Engineer: How does this nanobody sit on its target, a carboxymuconolactone decarboxylase-like domain-containing protein from Chloroflexota?

Starting design: QVQLQESGGGSVQAGGSLTLSCAASGYTSSRYFMGWFRQAPGKENEGVAAIGSSGVIITYADSVKGRFTISRDNAKDTVYLRMNSLKPEDTAIYYCASARFPFSRSRYVDYWGQGTQVTVSS

Target: MPSQFDKGLEMRKSVLGEEYVEESFARATDFDRPFQEFITENAWGGVWTRGPLDKKTKSLITLSVLVALRAEGEIGLHTRGAINNGVTPDEIVSLLIHASAYAGVPAAVSSIKIVKKTLQDMGELPS

Predicted structure:
Amino acid sequence: MPSQFDKGLEMRKSVLGEEYVEESFARATDFDRPFQEFITENAWGGVWTRGPLDKKTKSLITLSVLVALRAEGEIGLHTRGAINNGVTPDEIVSLLIHASAYAGVPAAVSSIKIVKKTLQDMGELPS
Amino acid sequence: QVQLQESGGGSVQAGGSLTLSCAASGYTSSRYFMGWFRQAPGKENEGVAAIGSSGVIITYADSVKGRFTISRDNAKDTVYLRMNSLKPEDTAIYYCASARFPFSRSRYVDYWGQGTQVTVSS
């Protein structure tokens, strides 16, 4: 039977991409390997696997929280994850417009720059 | 629950070629790094090659670079080690290995196969 870590690895790779996750694991050293194991097991295996919200909805929630926290280092990654989960670019723009009312226009402005660049890099928008 | 089964070992003359296979079963084997270690008589266990589930992250020991090629068929849950230009010093028991992280040391391996003998005669 798969462990919670194994379920988490499956989920993490399905959302963020297999190559990206493997690259993250490849860069880990003895210093941060325990952190990579922890987030894979607990966040991905313990949280992302819970219903009733599907992966698409969870990606919209995650991205909205990152916008509100101004966690700009994570926004590009989770934009890619949202696209992988079936979120459309128009839905992300709608999310940012909505977030501007609750997290402030400056947070949305900063976030849309990162989102746009990420989508262009993925070929989802013209350069 | 993860099981690793090697095949393809045997005897060959120096300069010859062999291909090792390792069939994996179990939920996580297709998502883990997979690869090969070897242990020659009187020597420490040596990481030979490893490959990630995407096929993009590949590592080789310096002693085998240019001669050995690792590849992976996720549809069959099988990893292959094509060994060309074999030398007597390649004589060893070759162990299939599976790990969460890329491995260069045996202590990072999560699952081991039983091993297959490769003998290279001069």
């Amino acid at each position: 039977m798969p462990s919670q870590f194994d379920k988490g690895l499956e989920m993490r790779k399905s959302v963020l991409g297999e190559e990206y996750v493997e690259e993250s694991f490849a860069r880990a050293t003895d210093f941060d390997r325990p952190f990579q194991e922890f987030i894979t097991e607990n966040a991905w295996g313990g949280v992302w696997t819970r219903g009733p919200l599907d992966k698409k909805t969870k990606s919209l929630i995650t991205l909205s929280v990152l916008v509100a926290l101004r966690a700009e280092g994570e926004i590009g990654l989770h934009t890619r994850g949202a696209i992988n989960n079936g979120v459309t670019p128009d839905e992300i723009v709608s999310l940012l417009i909505h977030a501007s009312a609750y997290a402030g226009v400056p947070a949305a402005v900063s976030s849309i720059k990162i989102v746009k660049k990420t989508l262009q890099d993925m070929g989802e928008l013209p350069s | 629950q993860v099981q690793l089964q090697e095949s393809g070992g045997g005897s060959v003359q120096a300069g010859g070629s062999l291909t090792l296979s390792c069939a994996a079963s179990g939920y996580t084997s297709s998502r883990y790094f997979m690869g090969w270690f070897r242990q020659a008589p009187g020597k420490e266990n040596e990481g030979v090659a490893a490959i990630g589930s995407s096929g993009v992250i590949i590592t080789y020991a310096d002693s085998v670079k240019g001669r050995f090629t690792i590849s992976r068929d996720n549809a069959k849950d099988t990893v292959y080690l094509r060994m060309n230009s074999l030398k007597p010093e390649d004589t060893a028991i070759y162990y299939c290995a599976s790990a969460r992280f890329p491995f260069s040391r045996s202590r990072y391996v999560d699952y081991w196969g039983q091993g297959t003998q490769v003998t290279v005669s001069s």

Analyst: It covers an acidic, mostly helical surface. Numbering each chain sequentially, CDR1 meets target Asp6, Glu10 and Lys13, CDR2 faces target Glu18, Glu19, Glu22 and Glu23, and CDR3 reaches target Phe5, Phe25 and Glu37. All structures and binding outcomes here are predictions, unsupported by experiment.

Engineer: Binder Pro102 rests against target Phe25 and Ala26. Does P102T make a stronger partner?

Analyst: No, a weaker one is predicted, with no reliable pose. Proline's rigid ring may hold CDR3 in shape.

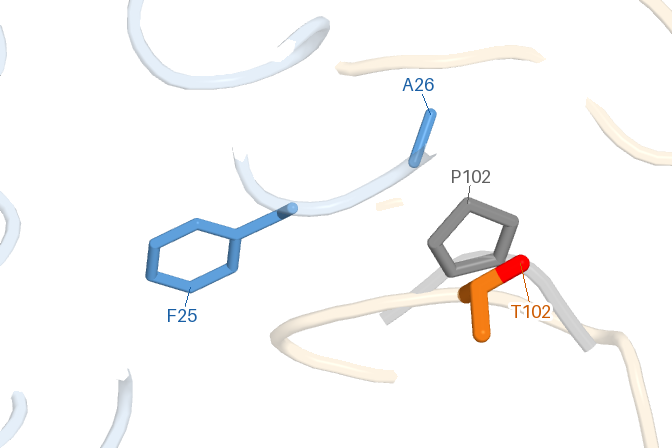
P102T overlaid on the parent's pose near target Phe25 and Ala26, with the old side chain gray, the new orange and target residues blue. These views use one predicted model apiece and draw its polar contacts as dashes; the description keeps to bonds found in a majority of the models.

Engineer: Binder Ile57 touches target Glu22 and Glu23. Does I57V strengthen, weaken or preserve binding?

Analyst: Strengthens it greatly, by this estimate, so this mutant becomes the parent. Valine keeps the Glu22 contact, and its smaller size may help CDR2 settle.

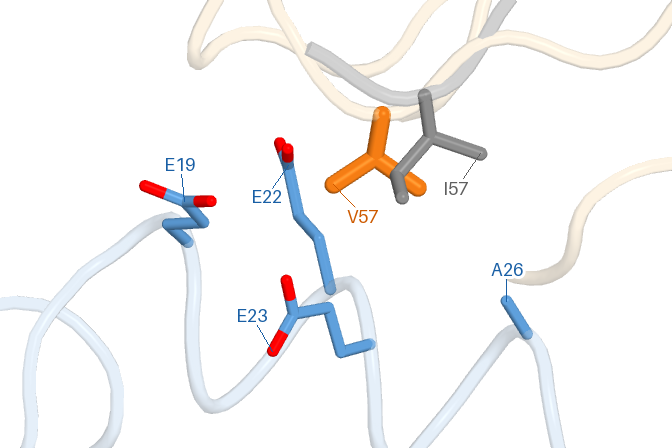
I57V beside target Glu22 and Glu23.

Engineer: Binder Tyr32 touches target Phe5 and Leu9 and hydrogen-bonds to Asp6, while binder Phe33 meets target Glu22. Is binding lower or higher after Y32K+F33Y?

Analyst: Much lower, as modelled. The mutant cannot be placed confidently, and either mutation could be responsible.

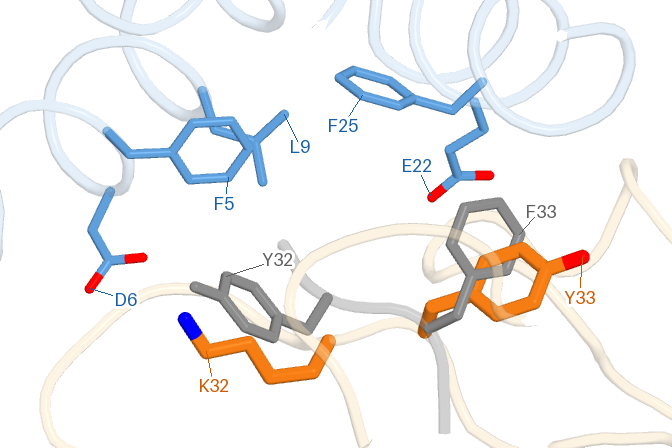
Y32K+F33Y near target Phe5, Asp6, Leu9 and Glu22.

Engineer: Binder Phe101 nestles among target Phe25, Ala28, Arg33, Gln36 and Glu37. Does F101Y give a stronger partner?

Analyst: No, a far weaker one is predicted, its pose uncertain. This snug site probably cannot accommodate the added hydroxyl.

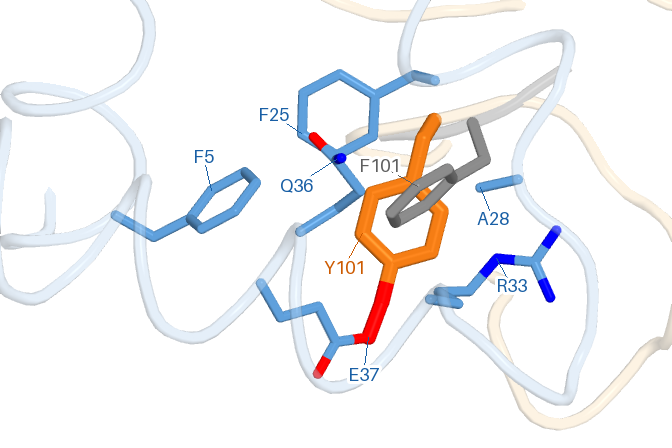
F101Y among target Phe25, Ala28, Arg33, Gln36 and Glu37.

Engineer: Binder Ser29 has no steady contact, and Tyr32 bonds to target Asp6. What is your estimate for S29I+Y32F?

Analyst: Predicted binding weakens sharply, leaving no dependable pose. Losing the hydroxyl that serves Asp6 could matter, but so could the bulkier isoleucine.

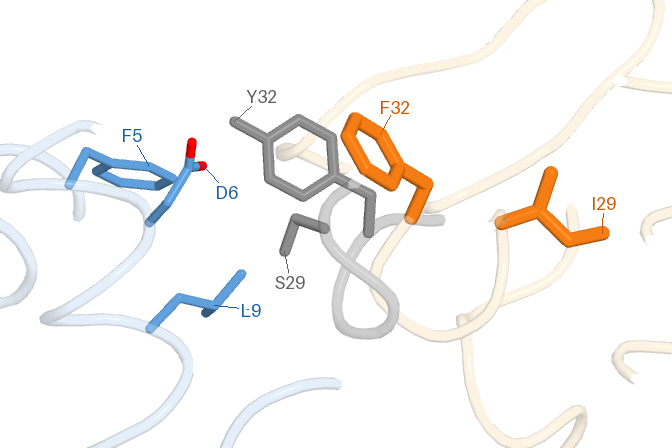
S29I+Y32F near target Phe5, Asp6 and Leu9.

Engineer: Binder Arg100 lies against target Phe5 and forms a salt bridge with Glu37. Is binding lower or higher after R100N?

Analyst: Far lower, by prediction, and the placement is unresolved. Asparagine presumably lacks the reach and charge this site needs.

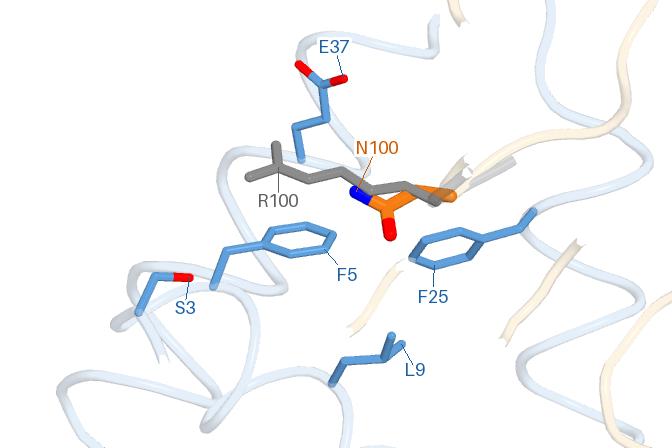
R100N near target Phe5 and Glu37.

Engineer: Binder Ser53 hydrogen-bonds to target Lys13, Glu18 and Glu22, and binder Tyr32 to target Asp6. Does Y32K+S53N make a stronger partner than the parent?

Analyst: Yes, a stronger one is predicted, and both mutations carry forward. Lys32 forms a salt bridge with target Asp6 while still touching Phe5 and Leu9. Asn53 keeps the Glu18 bond and the backbone bond with Glu22, and binder Pro102 gains a backbone bond with target Arg33. Charge pairing may help, though neither mutation is isolated. Lys32 also appears in Y32K+F33Y, which casts suspicion on Tyr33 there.

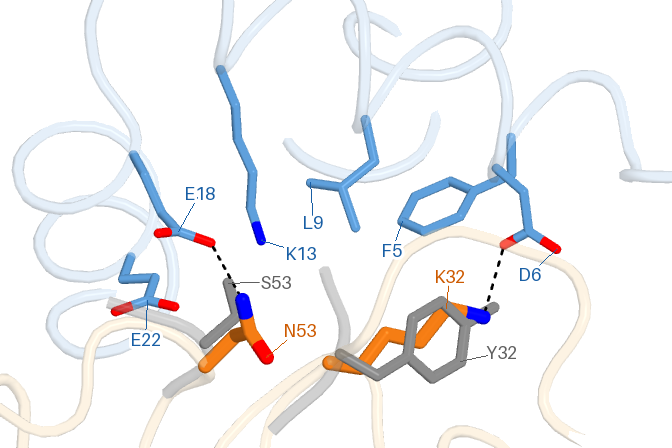
Y32K+S53N near target Asp6, Lys13, Glu18 and Glu22.

Engineer: Binder Tyr108 now leans on target Arg33 and Glu37. Does Y108D strengthen, weaken or preserve binding?

Analyst: Strengthens it, by this estimate, giving a new parent. Asp108 makes no steady contact, and binder Phe33 loses one with target Phe25, so the contacts don't explain the gain.

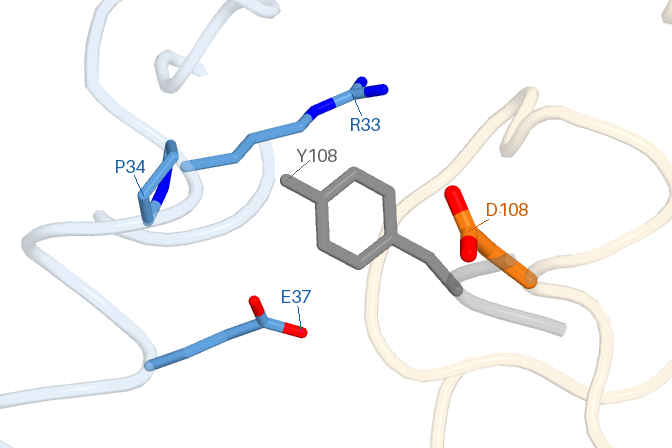
Y108D near target Arg33, Pro34 and Glu37.

Engineer: Binder Ser30 hydrogen-bonds to target Glu10, and binder Phe33 touches target Glu22. Is binding lower or higher after S30R+F33L?

Analyst: Much lower in the prediction, without a trustworthy pose. Crowding by arginine or loss of the aromatic ring could be responsible.

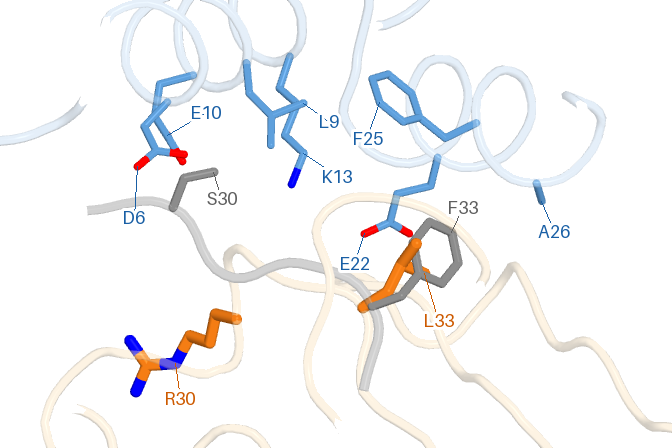
S30R+F33L overlaid on the parent's pose near target Glu10 and Glu22.

Engineer: Binder Val57 sits against target Glu22 and Glu23. Does V57N give a stronger partner?

Analyst: No, a far weaker one is computed. Asparagine hydrogen-bonds to Glu22, but binder Ser30 loses target Glu10 and binder Ser54 loses target Glu18. A compact nonpolar residue seems to seat the loops better, even beside acids.

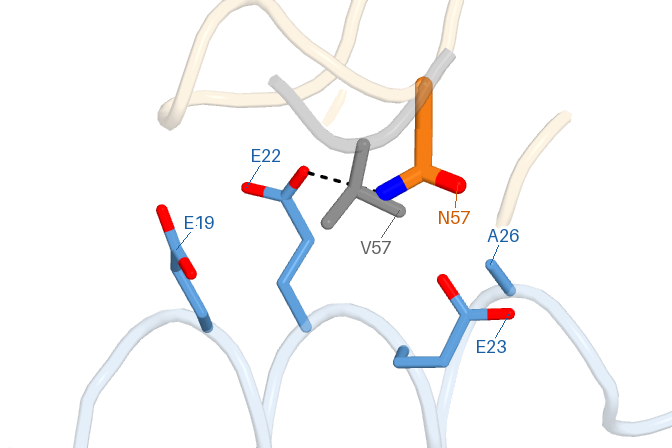
V57N beside target Glu22 and Glu23.

Engineer: S30G removes the binder hydroxyl beside target Glu10. What is your estimate for binding?

Analyst: Preserved, by this estimate, so the parent stays. Glycine only grazes target Asp6, Leu9 and Glu10, suggesting the serine's hydrogen bond is dispensable.

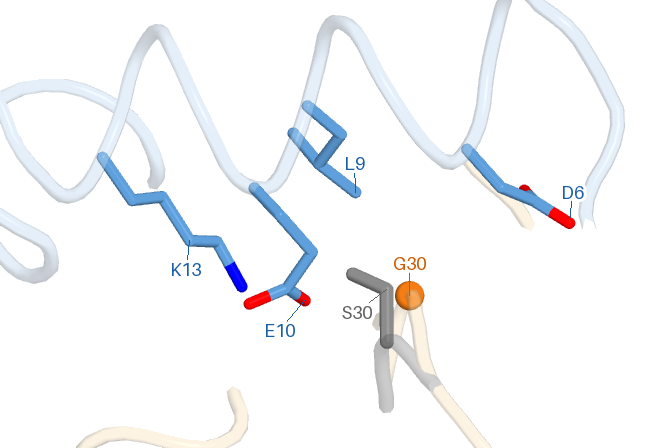
S30G near target Asp6, Leu9 and Glu10.

Engineer: Binder Val56 touches target Glu19. Is binding lower or higher after V56A?

Analyst: Neither; predicted binding is essentially the same. Alanine still reaches Glu19, so valine's branches apparently add little.

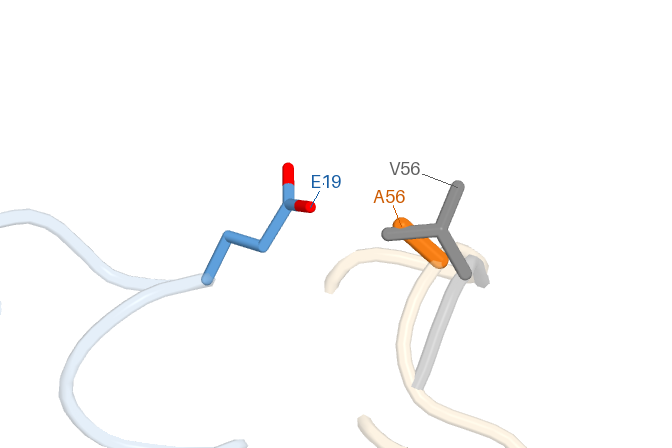
V56A beside target Glu19.

Engineer: Binder Ser54 touches target Glu18 and hydrogen-bonds to Glu22, while binder Phe103 just brushes target Arg33. Does S54A+F103D make a stronger partner?

Analyst: No, a much weaker one is expected, and no clear pose emerges. Alanine removes a bonding hydroxyl, and aspartate adds negative charge near an acidic target. Either might hurt.

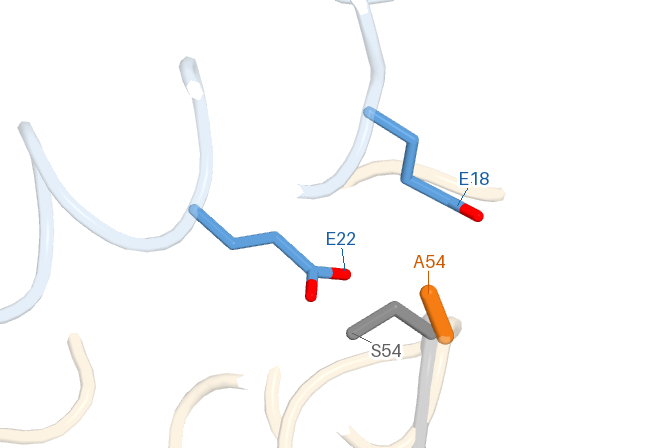
S54A overlaid on the parent's pose near target Glu18 and Glu22.

Engineer: Back at binder Val56, against target Glu19, does V56T strengthen, weaken or preserve binding?

Analyst: Preserves it, as modelled, and the parent keeps valine. Threonine hydrogen-bonds to Glu19, while binder Ser30 loses target Glu10. The position seems to accept small residues, polar or not.

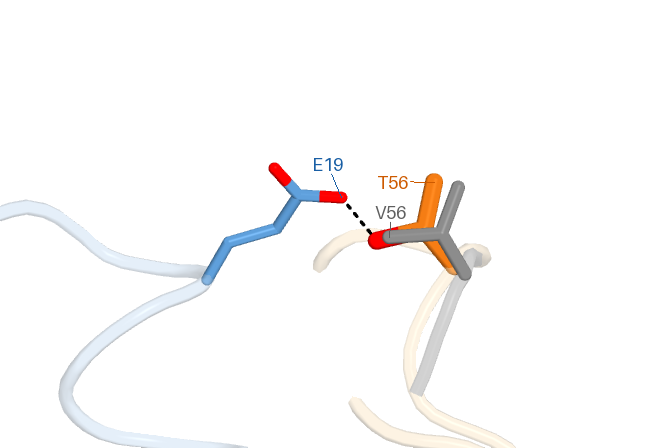
V56T beside target Glu19.

Engineer: Binder Gly52 scarcely reaches target Glu22. Is binding lower or higher after G52P?

Analyst: Lower, by prediction. Proline presses against Glu22, but binder Phe33 and Val57 lose their contacts with it. The ring may displace its neighbours.

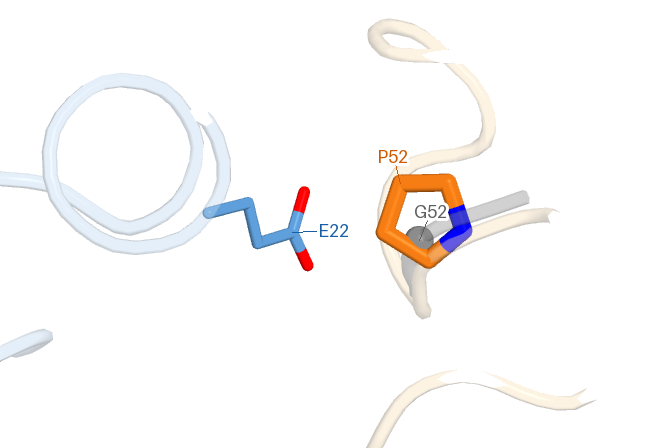
G52P beside target Glu22.

Engineer: Binder Lys32 touches target Phe5 and pairs with Asp6, and binder Val56 meets target Glu19. Does K32Y+V56I give a stronger partner?

Analyst: No, a far weaker one is predicted, with no settled pose. Losing the salt bridge is a plausible cause, although isoleucine is larger than anything tolerated at position 56 and may contribute.

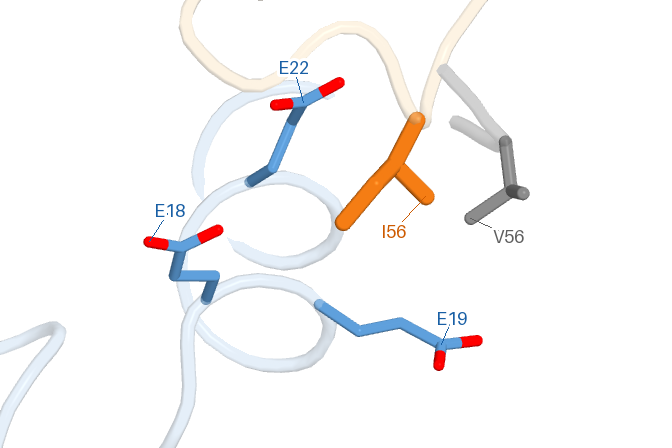
V56I near target Glu18, Glu19 and Glu22.

Engineer: Binder Thr59 skims target Ala26. What is your estimate for T59V?

Analyst: Binding is preserved, by this estimate, and the parent stands. Valine likewise skims Ala26, suggesting a peripheral position, though binder Ser30 loses its bond to target Glu10.

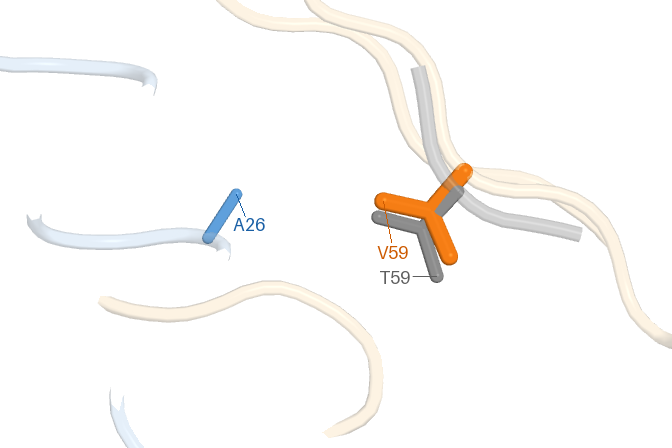
T59V near target Ala26.

Engineer: Which design is best overall?

Analyst: The one carrying Y32K+S53N+I57V+Y108D. Its predicted binding is far better than the starting design's, and its interface is modelled with confidence.

Final design: QVQLQESGGGSVQAGGSLTLSCAASGYTSSRKFMGWFRQAPGKENEGVAAIGNSGVVITYADSVKGRFTISRDNAKDTVYLRMNSLKPEDTAIYYCASARFPFSRSRDVDYWGQGTQVTVSS

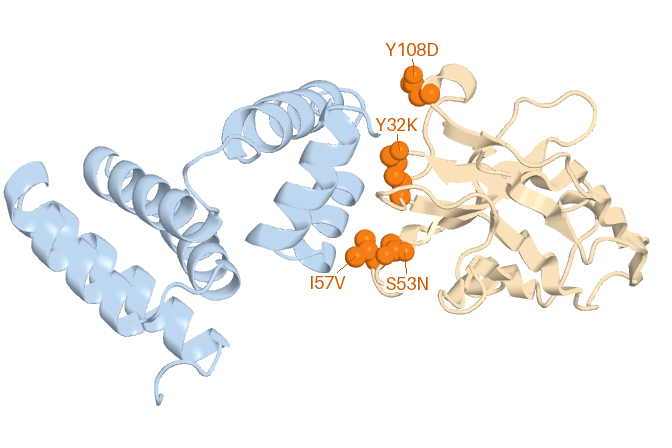
The final complex, with the target pale blue, the binder pale orange and side chains that differ from the start as orange spheres.

Engineer: What does this target want from a binder?

Analyst: The predictions favor long, positive side chains at binder positions 32 and 100, pairing with target Asp6 and Glu37 while both lie against Phe5. In CDR3 they also favor phenylalanine at 101, beside target Phe25, and proline at 102. Aspartate is preferred to tyrosine at 108, for unclear reasons.

Against the target's glutamates, they favor a compact valine at binder position 57 and glycine over proline at 52. Binder Asn53 and Ser54 supply hydrogen bonds and Phe33 supplies packing, though the evidence for these, as for Lys32, comes from paired mutations. Binder positions 30, 56 and 59 tolerate modest changes.

They argue against adding a hydroxyl at 101, replacing Arg100 with a short neutral residue, or putting asparagine at 57, where a new hydrogen bond comes with much weaker predicted binding.